# Editing a minibinder against the small subunit of exodeoxyribonuclease 7

The target is the exodeoxyribonuclease 7 small subunit from Microbacteriaceae, possibly a single domain of it.

Target sequence: MASTPSTSRVSPGDAPTAGASTAGVSELSYEQARDELIRVVNDLEQGSSTLEQSLALWERGEALARRCEEWLIGAKARLDAARSASLSAANPGA

Starting design: SEESIEEAEIIVDELKRMIRRIRSKLPGVPEVMKERKNGDGDEEEKERIIKFILKIIKQIIYAMDSLEEQFQKLQSDDEDDSN

Computed backbone of the complex, before any changes:
Amino acid sequence: MASTPSTSRVSPGDAPTAGASTAGVSELSYEQARDELIRVVNDLEQGSSTLEQSLALWERGEALARRCEEWLIGAKARLDAARSASLSAANPGA
Amino acid sequence: SEESIEEAEIIVDELKRMIRRIRSKLPGVPEVMKERKNGDGDEEEKERIIKFILKIIKQIIYAMDSLEEQFQKLQSDDEDDSN
Repeated sequence: MASTPSTSRVSPGDAPTAGASTAGVSELSYEQARDELIRVVNDLEQGSSTLEQSLALWERGEALARRCEEWLIGAKARLDAARSASLSAANPGA
Repeated sequence: SEESIEEAEIIVDELKRMIRRIRSKLPGVPEVMKERKNGDGDEEEKERIIKFILKIIKQIIYAMDSLEEQFQKLQSDDEDDSN
């Protein structure tokens, strides 16, 4: 019986992939995505970033917008489920 | 409650419209930024596009906060609390 967990976590560089400004956005919580989107917008509005920094910020903003769309699709599914549960409670045979 | 579900659906529809607008503009922004670096782009046009997209992103954030508030109402114990 193995009570000690396997130490298979030997890839610390997987999360922060070099050059990938959009890495990890799909895993962000709503709060994290919102905060980062605000930061991206503020940085772009100031216009003090280099071209390369601005492109990375923009790519991350695009990924954050897609994250918001994914969250929205999930919210719609939860609303649909709540509606269906209400109908099923009223007419379970149908 | 049914009112909270209906309000959340209205917010979802608004978010869909805003996201569709921004997605139609997002793919072109990196190319406009690269053209500005090379001196080929219209800087006034680039700035206008960037500001328009940033405005929509702020509206999306605002609408997402409103949607979260509606979900909190759906989970609230006060839904059936009459006056």

The starting design is an 83-residue minibinder with two main helices, and it has no reliable placement on the target. Every structure and outcome here reflects how a structure prediction model sees the interface, and none is a laboratory measurement. Each mutant is made from the running best and compared with it.

## 1. I19R/M64I

The score is essentially unchanged, and the start remains the running best. One edit puts a charge on the binder's first helix, and the other puts a branched side chain on its second. Neither design docks convincingly, so there are no contacts to interpret.

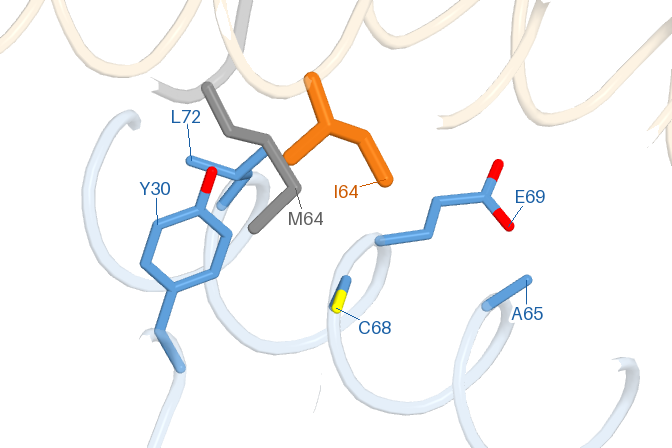
M64I is shown near target Y30, C68 and L72, with the old side chain gray, the new one orange and target residues blue. The close-ups each come from a single predicted structure, whose polar contacts are dashed; a bond that most other predictions lack is treated as absent in the text.

## 2. E9Q/K16L/E68Y

This mutant is superior by the score and becomes the running best. A defined pose appears. Binder Q9 rests against target L79 and hydrogen-bonds to D80, binder L16 meets target E69, L72 and I73, and binder Y68 lies against target Y30. Replacing charges with neutral side chains plausibly suits this partly nonpolar surface, though the credit cannot be divided among the edits.

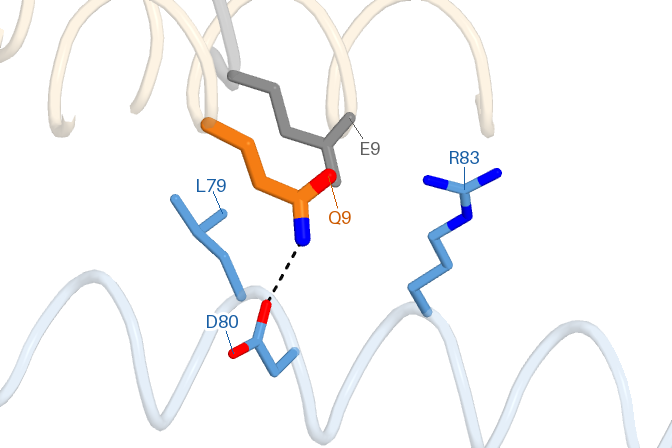
E9Q is shown with target L79, D80 and R83.

## 3. P30F/K58Y

The result is a predicted loss, and both edits are dropped. Binder P30 had touched target W58, while binder K58 lay against target V41 and formed a salt bridge with E45. Now the binder has no dependable placement. Crowding by the new rings or loss of the charge pair could be responsible.

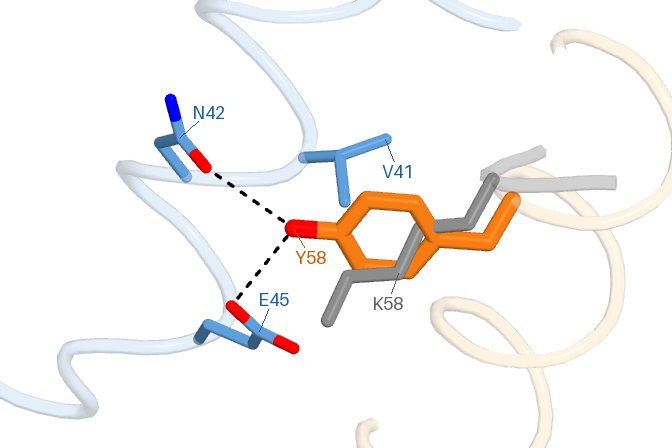
K58Y is shown with target V41, N42 and E45.

## 4. E2L/R36L

A predicted gain carries both edits forward. Binder E2 only grazed target S86 and L87, whereas L2 settles against L87. Binder R36 had no consistent partner, and L36 brushes target L51. Each edit puts a leucine beside a target leucine, which may add hydrophobic contact at both ends of the site.

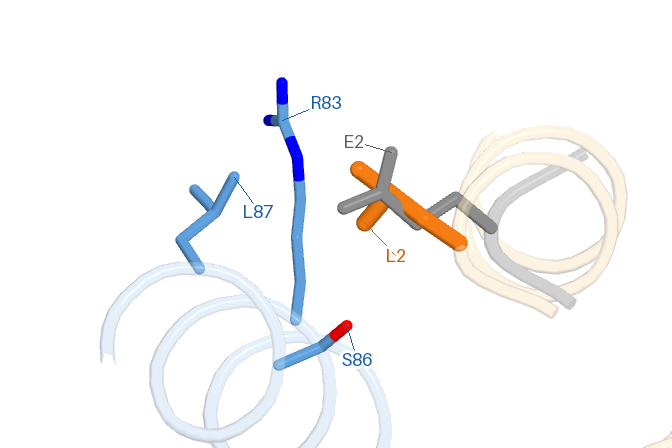
E2L is shown with target R83, S86 and L87.

## 5. A8F/P30L/M64A

By the score this mutant is far inferior, and it is discarded. Binder A8 had contacted target L79, and binder P30 target W58. Binder M64 had nestled among target Y30, A33, R34, C68 and W71, with a backbone hydrogen bond to Y30. The pose now dissolves. Enlarging two small residues may cause crowding, and shortening the methionine may leave a cavity, but these effects cannot be separated.

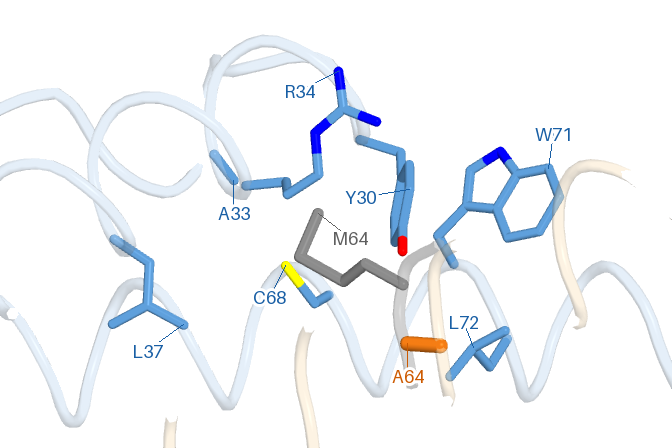
M64A is shown with target residues including Y30, R34, C68 and W71.

## 6. I50S/K58Y

This pair brings a predicted loss and is not kept. Binder S50 loses the isoleucine's faint contact with target L44 and S54. Binder Y58 still meets target V41, but replaces the salt bridge to E45 with hydrogen bonds to N42 and E45. Both K58Y mutants fare worse, suggesting that a positive charge suits this spot, although neither isolates the edit.

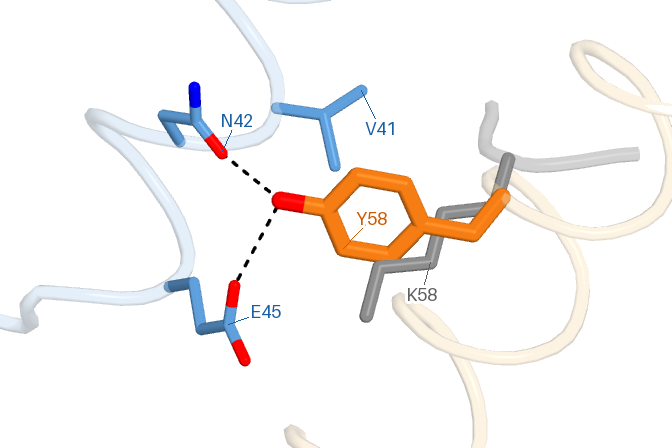
K58Y is shown beside target V41, N42 and E45.

## 7. M64L/F71Y

A large predicted loss leaves the running best in place. Binder L64 keeps target Y30 and C68 and adds L72, but loses A33, R34 and W71. Binder Y71 retains the phenylalanine's contacts with target A75 and L79, adds W71 and hydrogen-bonds to R78. Elsewhere, binder V12 and I19 lose contacts. Branched leucine may fit less well than flexible methionine, or the new hydroxyl may shift the helices.

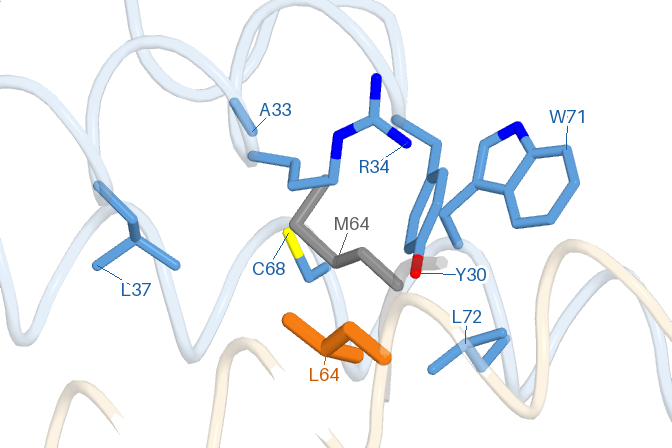
M64L is shown with target residues including Y30, A33, R34 and W71.

## 8. P27A/K55R

The mutant is far superior by the score, and both edits join the running best. Neither binder position touches the target consistently, before or after. Binder F71 gains target W71, while binder E6, I53 and I57 lose contacts. These changes do not explain the gain. An effect on the binder's own fold is possible, since alanine generally suits helices better than proline.

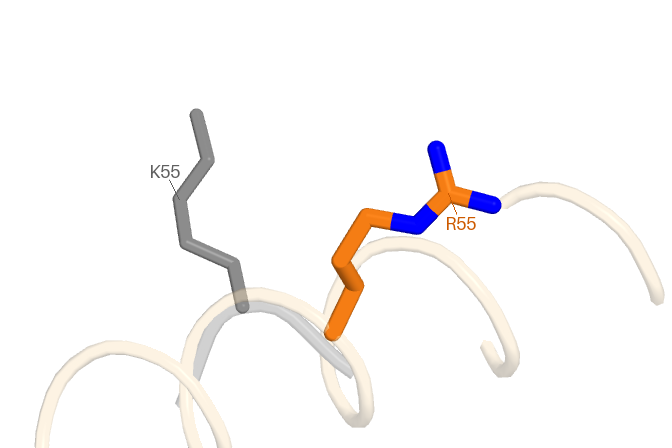
K55R is shown with the old binder laid onto the new pose and no target residue close enough to draw.

## 9. M33L/D65T

The score hardly moves, so neither edit is adopted. Binder L33 keeps the methionine's contacts with target S54, L55 and W58 and adds L51. Binder T65 touches target R34 but cannot form the aspartate's salt bridge. The changes could each be neutral or could offset one another.

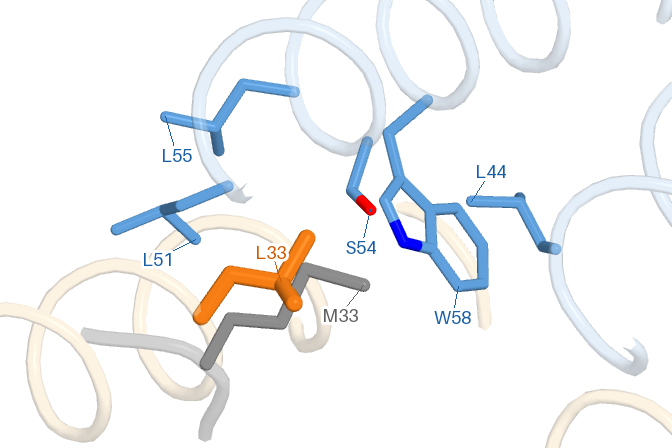
M33L is shown with target L44, L51, S54, L55 and W58.

## 10. A8I

This single edit gives a large predicted loss and is rejected. Binder I8 contacts target L79, just as alanine did. Other contacts rearrange: binder L16 loses target K76, binder I19 loses L72 and binder K58 loses its hydrogen bond to N42, while binder I50 and I53 gain target W58. The extra bulk probably displaces the helices, a reading that also fits the mutant containing A8F.

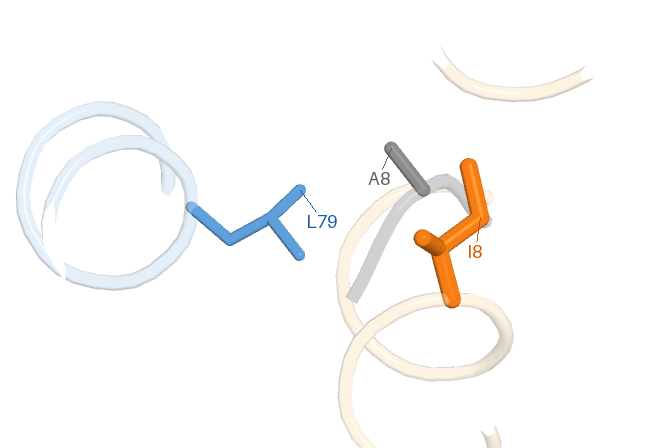
A8I is shown with target L79.

## 11. D65T

Alone, D65T is level by the score, and the running best stands. The salt bridge to target R34 again gives way to simple contact, so it appears dispensable. By comparison with mutant 9, M33L also seems roughly neutral in this background.

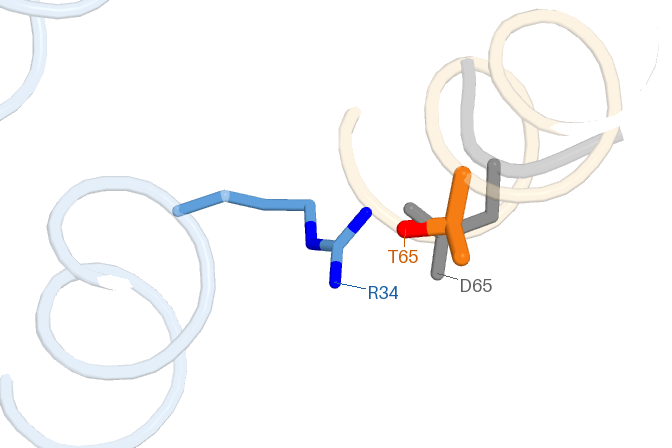
D65T is shown with target R34.

## 12. L2R

Arginine proves inferior by the score, and leucine stays. Binder L2 rested on target L87, whereas R2 only skims S86. The hydrophobic contact apparently matters, and a positive charge near target R83 may also be unwelcome.

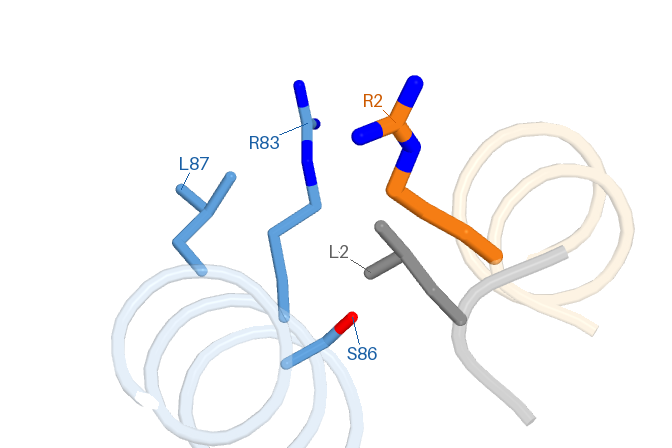
L2R is shown with target R83, S86 and L87.

## 13. P30G

The edit yields a predicted gain and enters the running best. Binder P30 lightly touched target L55 and W58, and G30 brushes only W58. Binder L26 trades packing against W58 for a backbone hydrogen bond to it, and binder L36 settles onto target L51. Glycine may give this segment room to adjust, consistent with the losses in mutants carrying phenylalanine or leucine here.

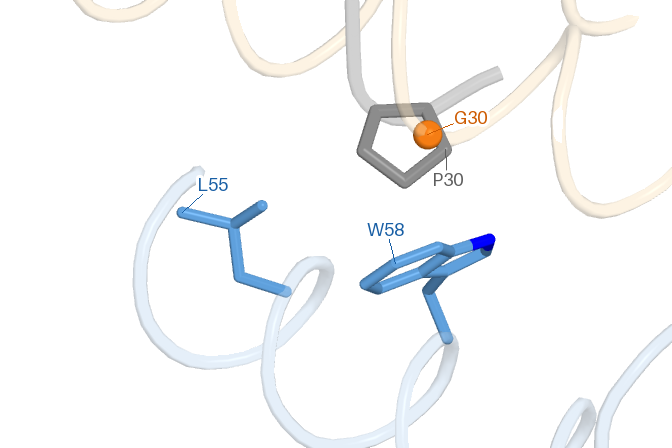
P30G is shown with target L55 and W58.

## 14. Y68M

There is no appreciable change in the score, and tyrosine is retained. Binder M68 keeps the contacts with target Y30 and W71 but gives up packing and a hydrogen bond with E31. Covering the aromatic pair may be this position's main job.

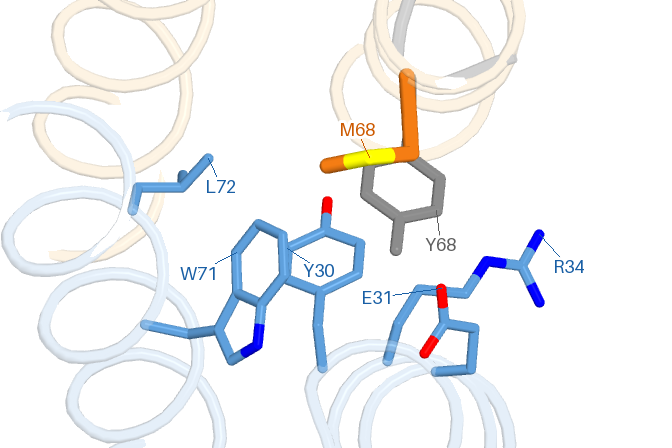
Y68M is shown with target Y30, E31, R34, W71 and L72.

## 15. I19V/D65Q

The mutant ties with the running best and is set aside. Binder V19 keeps target E69 and L72 but no longer reaches A65 and C68. Binder Q65 contacts target R34 without a salt bridge. A slightly smaller hydrophobic side chain seems tolerated at 19, and the charge at 65 again looks optional.

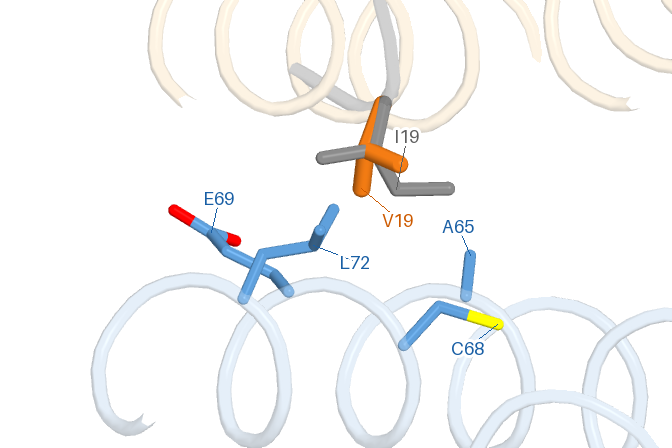
I19V is shown with target A65, C68, E69 and L72.

## 16. M33L/K37V

The outcome is a large predicted loss, and the edits are dropped. Binder L33 keeps target L55 and W58 but loses S54. Binder V37 adds target L55 to the lysine's contact with L51, while binder I19, K58 and Y68 lose contacts farther away. M33L seemed harmless earlier, so suspicion falls on K37V, perhaps because valine suits helices poorly. However, the background now includes G30, and K37V is never tested alone.

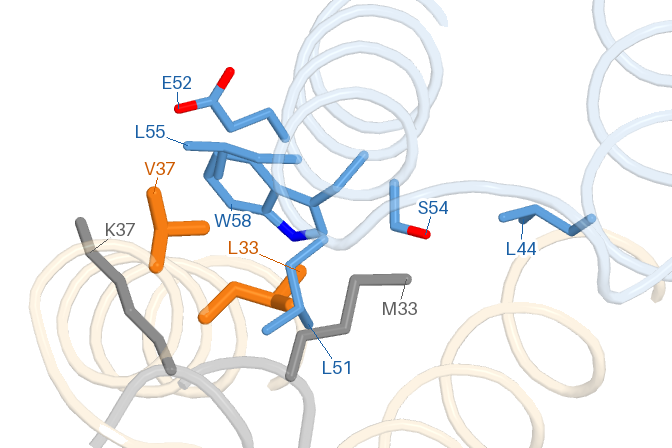
M33L/K37V is shown with target residues including L51, S54, L55 and W58.

## What the target wants from a binder

The overall best is mutant 13, which carries E2L/E9Q/K16L/P27A/P30G/R36L/K55R/E68Y. It is far superior to the start by the score, and its predicted interface is confident.

Final design: SLESIEEAQIIVDELLRMIRRIRSKLAGVGEVMKELKNGDGDEEEKERIIKFILRIIKQIIYAMDSLYEQFQKLQSDDEDDSN

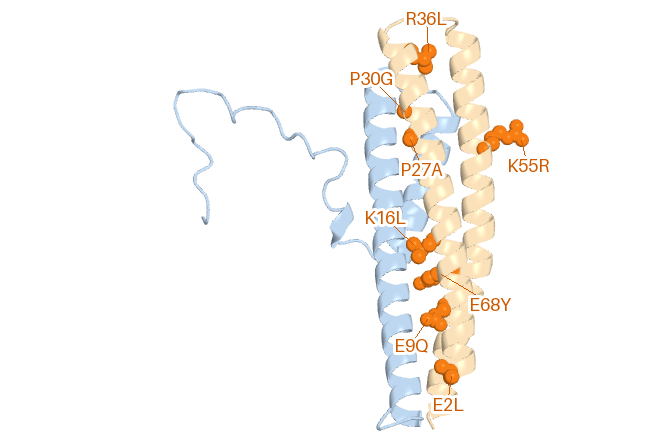
The final complex is shown with the target pale blue, the binder pale orange and side chains that differ from the start as orange spheres.

The predictions favor a long nonpolar stripe on the binder's first helix. Binder L2 covers target L87, A8 and V12 meet target L79, and L15, L16 and I19 gather around target L72. Farther along, binder V29 and M33 meet target W58, and binder L36 and K37 touch target L51. At the edges, binder Q9 hydrogen-bonds to target D80, and binder E6, D13, R20 and R23 pair with target R83, K76, E69 and E62, though these salt bridges are not tested by edits.

On the second helix, binder L54, I57 and I61 cover target L37, I38, V41 and L44. Binder Y68 and F71 meet target W71, with Y68 also covering Y30. Methionine serves about as well at binder 68, and binder 65 needs no charge.

The clearest preferences, from single edits, are for small side chains at binder 8 and 30 and for leucine over arginine at 2. Evidence from combined edits supports keeping A27 with R55, retaining K37, and leaving K58 facing target E45. It also argues for caution with M64 and F71, although M64 is not among the final contacts. Above all, the predictions favor avoiding extra bulk opposite target L79 at binder 8 and opposite target W58 at binder 30.